User: What surface does this minibinder cover on its target, the 60S ribosome subunit biogenesis protein NIP7 homolog from Plasmodiidae?

Target: MRPLNDQETMIVFKKLSKFVGNNLLTMLSYSNEEYILRLHRSNVYFVRADVAKQAESLNKNSLISMGICLGKFTKTNNFFIKITAISFLNQFCIHKIWLKESGEKNFLFGNNVLKSHLLKISDNIKKGDGIMVLSMNDNPIGFGISVRNTQDIKILNVTDTVLIHQSDIGEYLRCETAI

Starting binder: RRAAMARLRALLAELSRLVGGVGEEAAARAVKDPGLEEKLDALERKVDREARRVDDDDPDAEDQRTLIFLLKIMIQLVKIRRERWLERERRRRQ

A model of the two together, with the target as the first chain:
């Protein structure tokens, strides 16, 4: 487990800002306790600094995950936010969509969101924004990346894609590595 | 064109030199540099100057605004960590 370098930190912050926008500083300074980013086996953890120092004195092979796993780096140095971050991310995400029951089922199987799936949508979404996806009961079920602006959605065909799937809570049941 | 992005990356490097990296224990270094707050304020003024220079017609304008935003976040995060560290030191000395 090691600190992120400057390039890695910028990549993570850039990806998080797609979802949380101006809330990024509040998110990163969430607690009076000092939280830091640590890299372990390509996974990025947001952990208390004192816990991270204690873990350095332990056997590294016995430590699988610590703190909130925000996501992981791919082999191409892209950062992918993992579903383990959903509760933390939901606190700070700017933009949300709510799905009809049929849309929820389809999304939880890993499929993209179509216009026909939408129940409700935030104002001022832009193409490329990170979006929290919620059930009709207002429960966060995953997140994705918008491929539309809010103003363009009303003119779409019912089969047009609105959001590209990134992660969903069904991953906990299939192959999650959450704490 | 690339000159603006190079200036912004230079500002990131300047921040990294001041605090020993942007993603780690910057607060501890802050105590050892009594002029850090002034240096951070000067750096923030440079970032604000770059923000005013962004040309909306530049194809890189969105990338410039993103990097400027992230630089400001990092500077503020360092300031918050320093303030929290100083508060802990005051309590420890009482």
């Amino acid at each position: 487990m090691r600190p992120l370098n400057d390039q890695e930190t910028m990549i993570v912050f850039k990806k998080l800002s797609k979802f949380v926008g101006n809330n990024l500083l509040t998110m990163l300074s969430y607690s009076n306790e000092e939280y830091i980013l640590r890299l372990h086996r390509s996974n990025v953890y947001f952990v208390r600094a004192d816990v991270a120092k204690q873990a350095e004195s332990l056997n590294k092979n016995s430590l699988i995950s610590m703190g909130i796993c925000l996501g992981k780096f791919t082999k191409t140095n892209n950062f992918f936010i993992k579903i383990t971050a959903i509760s933390f991310l939901n606190q700070f995400c700017i933009h949300k969509i709510w799905l009809k029951e049929s849309g929820e089922k389809n999304f939880l199987f890993g499929n993209n969101v179509l216009k026909s799936h939408l129940l409700k949508i935030s104002d001022n979404i832009k193409k490329g924004d990170g979006i929290m996806v919620l059930s009709m009961n207002d429960n966060p079920i995953g997140f994705g990346i918008s491929v539309r602006n809010t103003q363009d959605i009303k003119i779409l065909n019912v089969t047009d894609t609105v959001l590209i799937h990134q992660s969903d809570i069904g991953e906990y049941l299939r192959c999650e590595t959450a704490i | 064109r690339r000159a603006a992005m190079a200036r912004l990356r230079a500002l990131l490097a300047e921040l990294s030199r001041l605090v020993g990296g942007v993603g780690e224990e910057a607060a501890a270094r802050a105590v050892k540099d009594p002029g850090l707050e002034e240096k951070l304020d000067a750096l923030e003024r440079k970032v604000d100057r770059e923000a005013r220079r962004v040309d909306d017609d530049d194809p890189d304008a969105e990338d410039q605004r993103t990097l400027i935003f992230l630089l400001k976040i990092m500077i503020q995060l360092v300031k918050i960590r320093r303030e929290r560290w100083l508060e802990r030191e005051r309590r420890r000395r009482q």

Advisor: It covers a helical patch near the target's N terminus, including the hydrophobic Met10, Phe13, Leu24, Leu25 and Leu28, and reaches a neighboring strand. The binder's fourth helix supplies most of the contacts. All structures and changes in binding here come from computation, not measurement.

User: With that design as the baseline, what does Val22 to Ser do?

Advisor: Predicted binding is about the same, so the baseline stays. In a binder loop, valine rests against target Asp6 and Thr9, with a backbone hydrogen bond to Asp6. Serine only grazes target Pro3 and Leu4, but binder Ile73 picks up target Phe13, which may compensate.

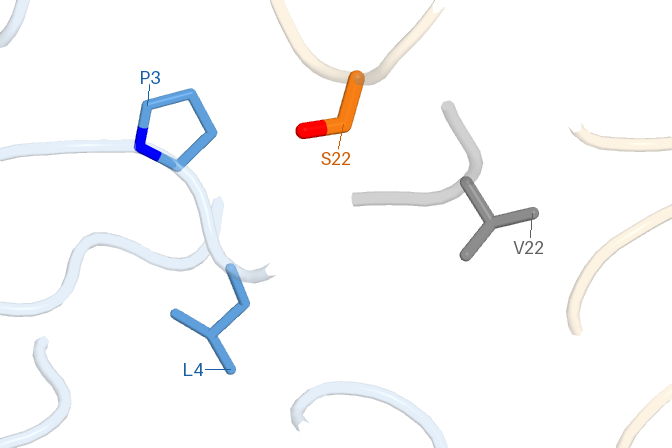
Val22 to Ser near target Pro3 and Leu4, with the old binder overlaid on the new pose, the old side chain gray, the new orange and target residues blue. Each close-up shows one of several predicted models, with close polar atoms joined by dashes; the text follows the consensus of the predictions, so the two can differ.

User: And Phe69 to Leu?

Advisor: That is expected to hurt. The ring on helix 4 lies against target Asn22 and Leu24, whereas leucine meets Gly21 and Asn22, suggesting that reaching the hydrophobic Leu24 matters.

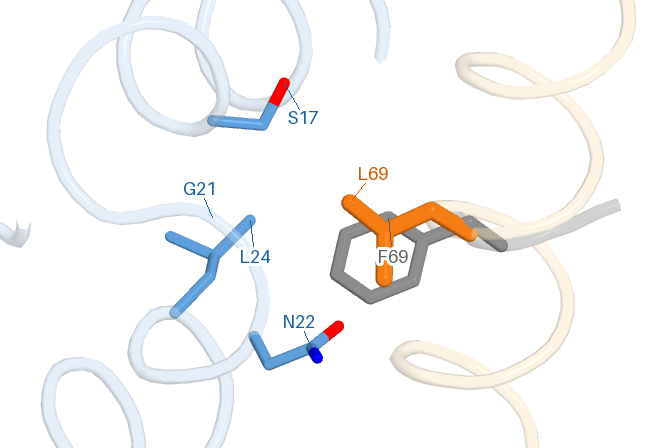
Phe69 to Leu beside target Gly21, Asn22 and Leu24.

User: What about Glu24 to Ser with Ile73 to Val?

Advisor: This mutant is predicted to bind better and becomes the baseline. Loop residue 24 still touches target Pro3, while its salt bridge to target Arg38 passes to binder Glu25, which also meets target Ile36. Binder Gly23 gains a backbone hydrogen bond with target Leu37. On helix 4, valine keeps isoleucine's contacts with target Leu24 and Leu25. A closer fit along the strand may explain the gain, though neither substitution can be credited alone.

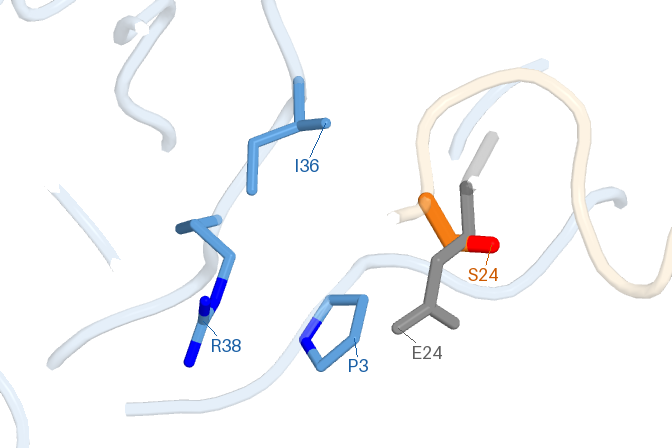
Glu24 to Ser with target Pro3, Ile36 and Arg38.

User: From there, how do Phe69 to Ile and Arg81 to Val fare?

Advisor: They bring a large predicted loss, with no reliable bound structure. In the baseline, Phe69 touches target Asn22 and Leu24, and Arg81 hydrogen-bonds to the backbone of target Tyr35. Both replacements are shorter and beta-branched, which could cost reach and destabilize helix 4.

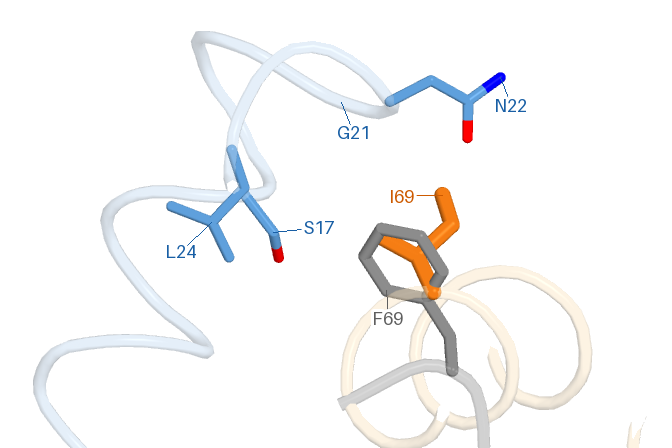
Phe69 to Ile near target Asn22 and Leu24.

User: Leu70 to Tyr together with Arg81 to Glu?

Advisor: The mutant is a far poorer predicted binder, and its placement is uncertain. Leu70 nestles among target Met10, Phe13 and Lys14, where tyrosine may be too bulky. Glutamate cannot donate arginine's hydrogen bond and might repel target Glu34.

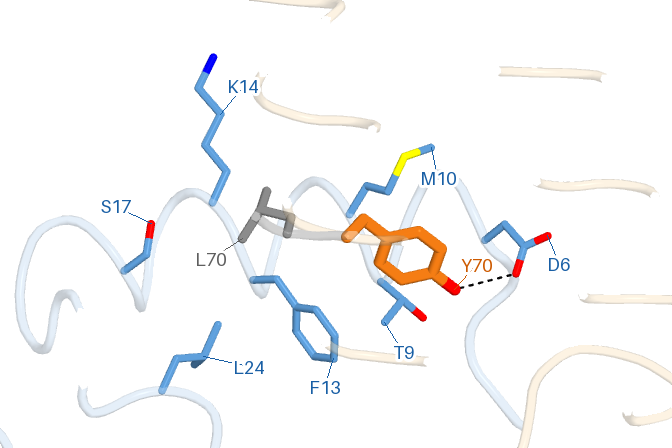
Leu70 to Tyr among target Met10, Phe13 and Lys14.

User: What happens with Val73 to Ala?

Advisor: It is predicted to bind far worse. No dependable pose emerges, but alanine is probably too small to cover target Leu24 and Leu25 as valine does, leaving a gap in the hydrophobic interface.

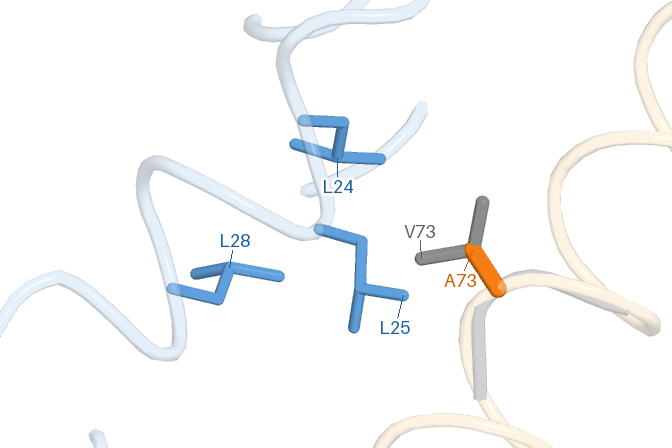
Val73 to Ala facing target Leu24, Leu25 and Leu28.

User: How about Ala28 to Ser plus Ile80 to Leu?

Advisor: Predicted binding hardly moves, and neither is kept. On helix 2, serine turns a glancing contact with target Glu34 into a hydrogen bond. On helix 4, leucine gives up isoleucine's packing against target Leu25 and Ser29, only brushing the latter. The effects may cancel, or both may be small.

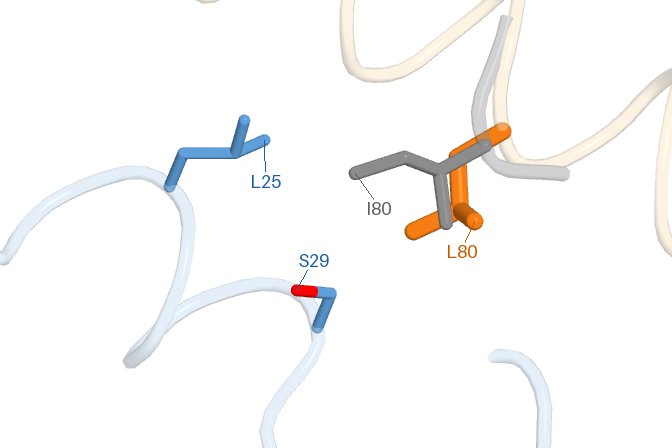
Ile80 to Leu beside target Leu25 and Ser29.

User: And Ser24 to Tyr?

Advisor: No real change is expected, so serine stays. Tyrosine trades target Pro3 for Phe13 and Ile36, but binder Gly23 loses its bond to target Leu37, and binder Met74 leaves target Asp6. The added hydrophobic packing may just offset those losses.

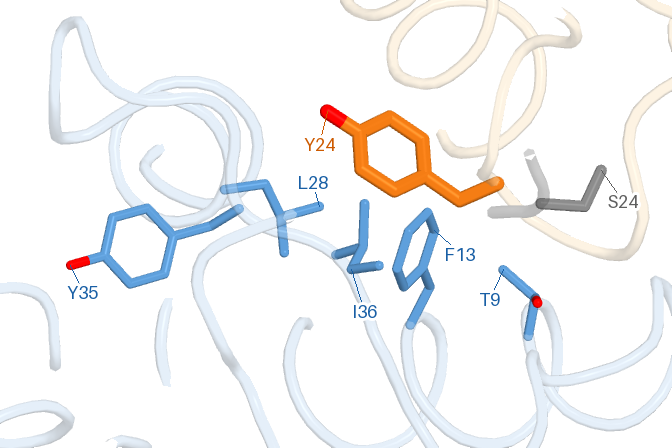
Ser24 to Tyr near target Phe13 and Ile36, with the old binder overlaid on the new pose.

User: What does Arg81 to Leu do?

Advisor: It gives a predicted loss. Leucine cannot hydrogen-bond to the backbone of target Tyr35 and scarcely reaches Glu34. Binder Ser24 takes over the Tyr35 bond, but the link from binder Gly23 to target Leu37 disappears. This edge of the site seems to suit a long polar side chain.

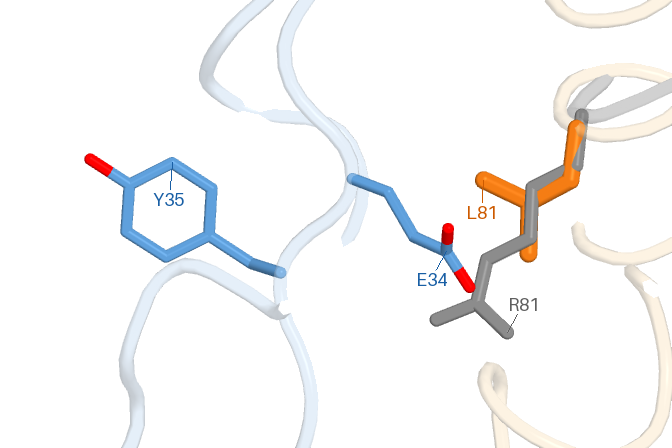
Arg81 to Leu with target Glu34 and Tyr35.

User: Leu67 to Trp combined with Val73 to Glu?

Advisor: The pair is expected to hurt badly, and the binder cannot be placed with confidence. Glutamate would bury a charge against target Leu24 and Leu25, a plausible cause. Tryptophan replaces a leucine lying on target Met10, and its own effect cannot be separated.

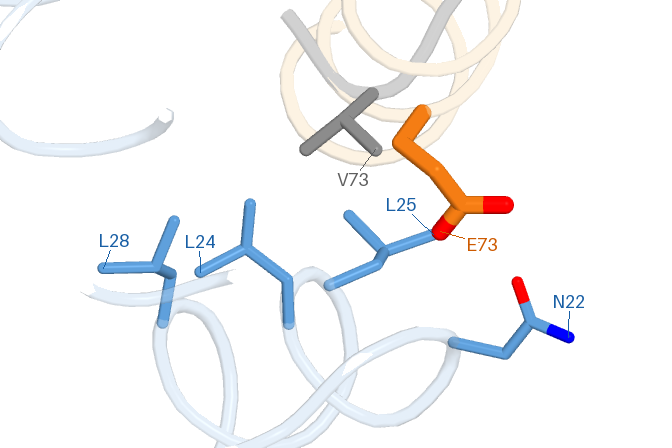
Val73 to Glu near target Leu24 and Leu25, with the mutant overlaid on the baseline pose.

User: What about Val73 to Phe and Arg88 to His?

Advisor: The predicted loss is large, with no trustworthy pose. Binder Arg88 has no consistent target contact, so suspicion falls on the ring crowding target Leu24 and Leu25, although histidine could contribute.

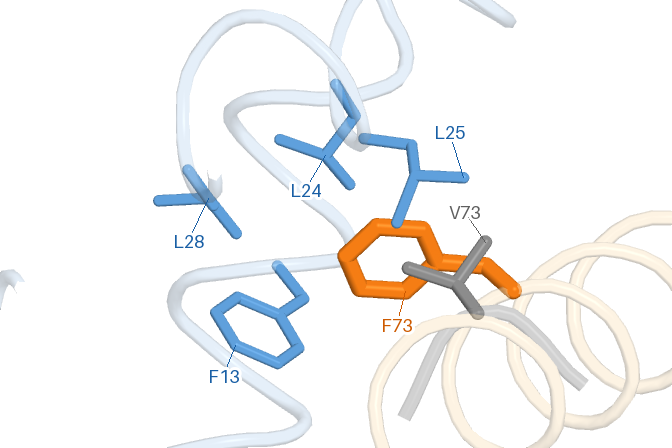
Val73 to Phe among target Phe13, Leu24, Leu25 and Leu28.

User: How does Phe69 to Leu fare on the present baseline?

Advisor: Here it is predicted to bind far worse. Packing against target Asn22 and Leu24 gives way to faint contacts with Ser17, Gly21 and Asn22. Binder residues 23 to 25 also lose contacts with target Leu37, Pro3 and Ile36, so the ring may help seat the whole binder.

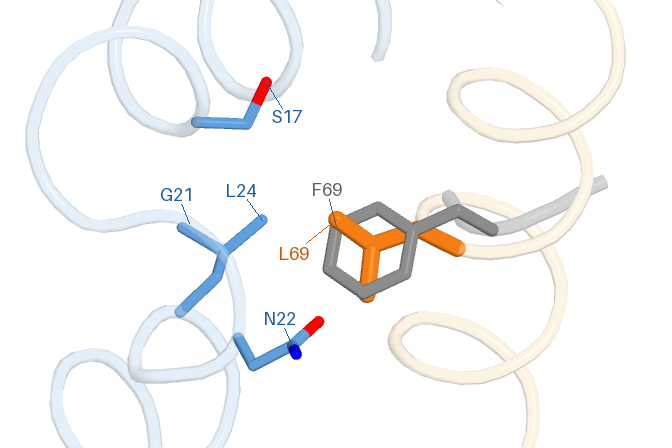
Phe69 to Leu with target Ser17, Gly21, Asn22 and Leu24.

User: And Val73 to Phe with Arg81 to Lys?

Advisor: That mutant is a much poorer predicted binder. Phenylalanine adds target Phe13 and Leu28 to valine's contacts, and lysine swaps the bond to target Tyr35 for a salt bridge with Glu34. Those contacts alone don't explain the result. The ring may wedge the surfaces apart, since binder Gly23 loses target Leu37 and binder Leu67 loses target Met10.

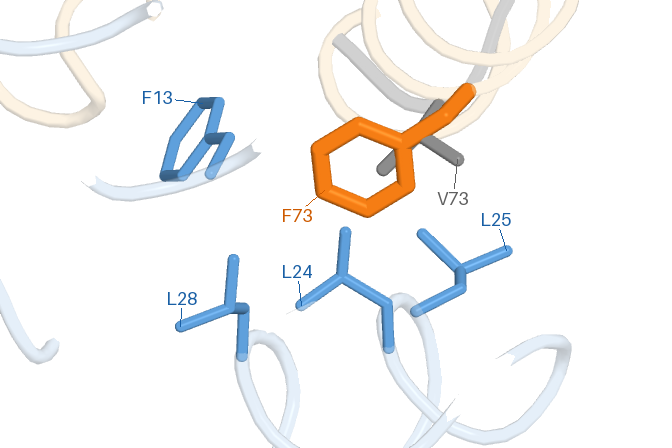
Val73 to Phe beside target Phe13, Leu24, Leu25 and Leu28.

User: Ser24 to Asn alongside Phe69 to Leu?

Advisor: Together they are expected to hurt. Residue 24 moves from target Pro3 to Ile36, and the neighboring backbone bond to target Leu37 is lost. Residue 69 meets target Gly21 instead of Asn22 and Leu24, again suggesting that leucine cannot stand in for the ring.

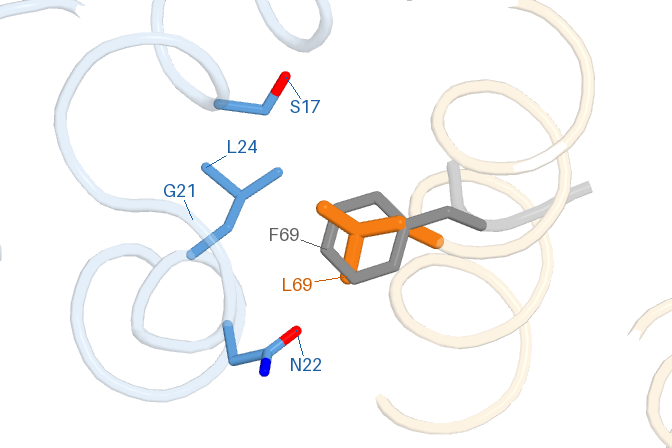
Phe69 to Leu near target Gly21, Asn22 and Leu24.

User: What comes of Leu70 to Lys and Arg81 to Trp?

Advisor: A large predicted loss follows, leaving the bound arrangement unresolved. Lysine would bring charge to target Met10 and Phe13, close to the like-charged Lys14, while tryptophan probably cannot reproduce arginine's bond to target Tyr35. Either could be responsible.

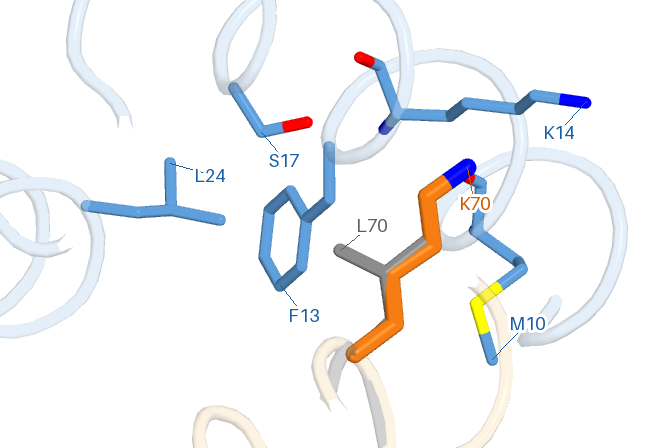
Leu70 to Lys near target Met10, Phe13 and Lys14, with the mutant overlaid on the baseline pose.

User: How about Glu25 to Leu with Thr66 to Tyr?

Advisor: Predicted binding stays level, and the baseline holds. On helix 2, leucine keeps target Ile36 and adds Phe13 and Leu37, giving up the salt bridge to target Arg38 but also a possible repulsion from Glu56. On helix 4, tyrosine loses threonine's contact with target Lys14 and merely skims Ser17. These trades may balance.

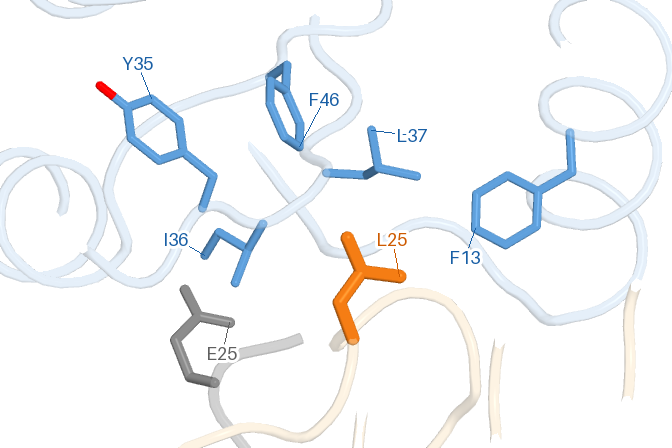
Glu25 to Leu near target Phe13, Ile36 and Leu37, with the old binder overlaid on the new pose.

User: What does Leu67 to Phe do?

Advisor: It yields a large predicted gain and becomes the baseline. Both side chains reach from helix 4 to target Met10, so no new partner explains it. Aromatic rings often pair well with methionine's polarizable sulfur, and the broader face may cover it more fully.

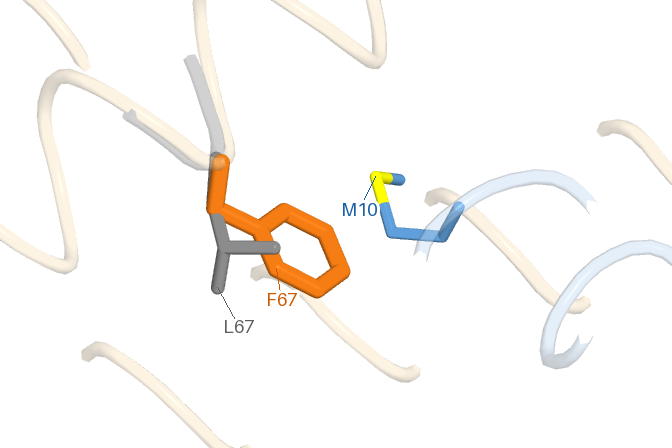
Leu67 to Phe beside target Met10.

User: And Ala28 to Asn with Leu70 to Trp?

Advisor: This mutant is predicted to bind far worse and has no convincing docked position. Binder Ala28 only brushes target Glu34, whereas Leu70 sits among target Met10, Phe13 and Lys14. Crowding by tryptophan seems the likelier cause, though it is not isolated.

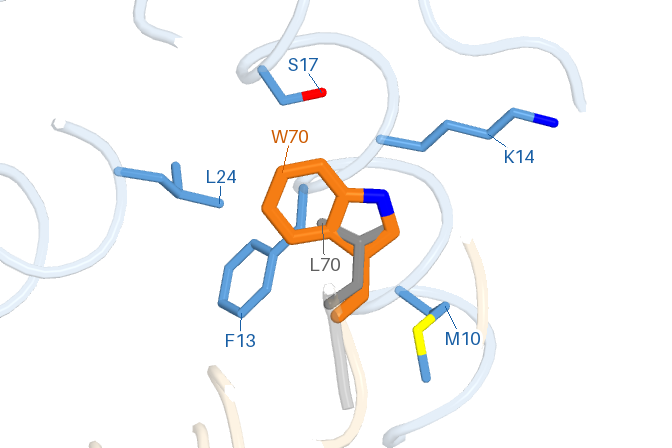
Leu70 to Trp among target Met10, Phe13 and Lys14.

User: Which design comes out best overall?

Advisor: The one carrying Glu24 to Ser, Ile73 to Val and Leu67 to Phe. It is a far better predicted binder than the start, with a confidently modelled interface.

Its sequence: RRAAMARLRALLAELSRLVGGVGSEAAARAVKDPGLEEKLDALERKVDREARRVDDDDPDAEDQRTFIFLLKVMIQLVKIRRERWLERERRRRQ

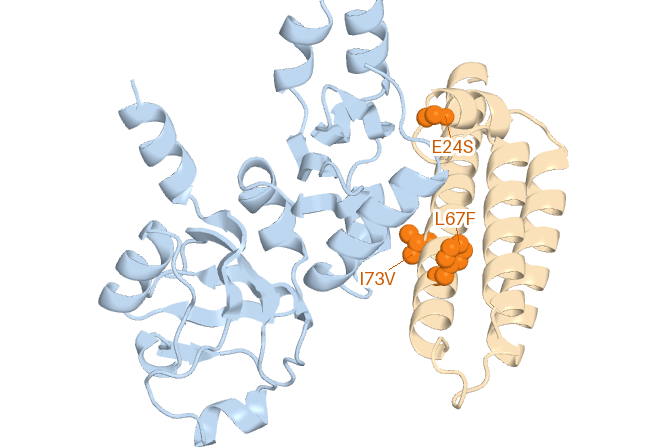
The whole final complex, with the target pale blue, the binder pale orange and side chains that differ from the start as orange spheres.

User: So what does this target want from a binder?

Advisor: The predictions favor a closely fitted hydrophobic face on helix 4: Phe67 over target Met10, Phe69 against target Asn22 and Leu24, and medium aliphatic side chains at 70 and 73. Binder Met74 and Leu77 complete the cover around target Phe13. At the edge, they favor arginine at 81, which in the best design forms a salt bridge with target Glu34, and a loop that lets binder Gly23 bond to the backbone of target Leu37.

Binder positions 22, 24, 25, 28, 66 and 80 appear more tolerant. The predictions argue against leucine at 69 or 81 and alanine at 73. Charged or aromatic side chains at 70 and 73 also look best avoided, though that evidence comes only from paired substitutions.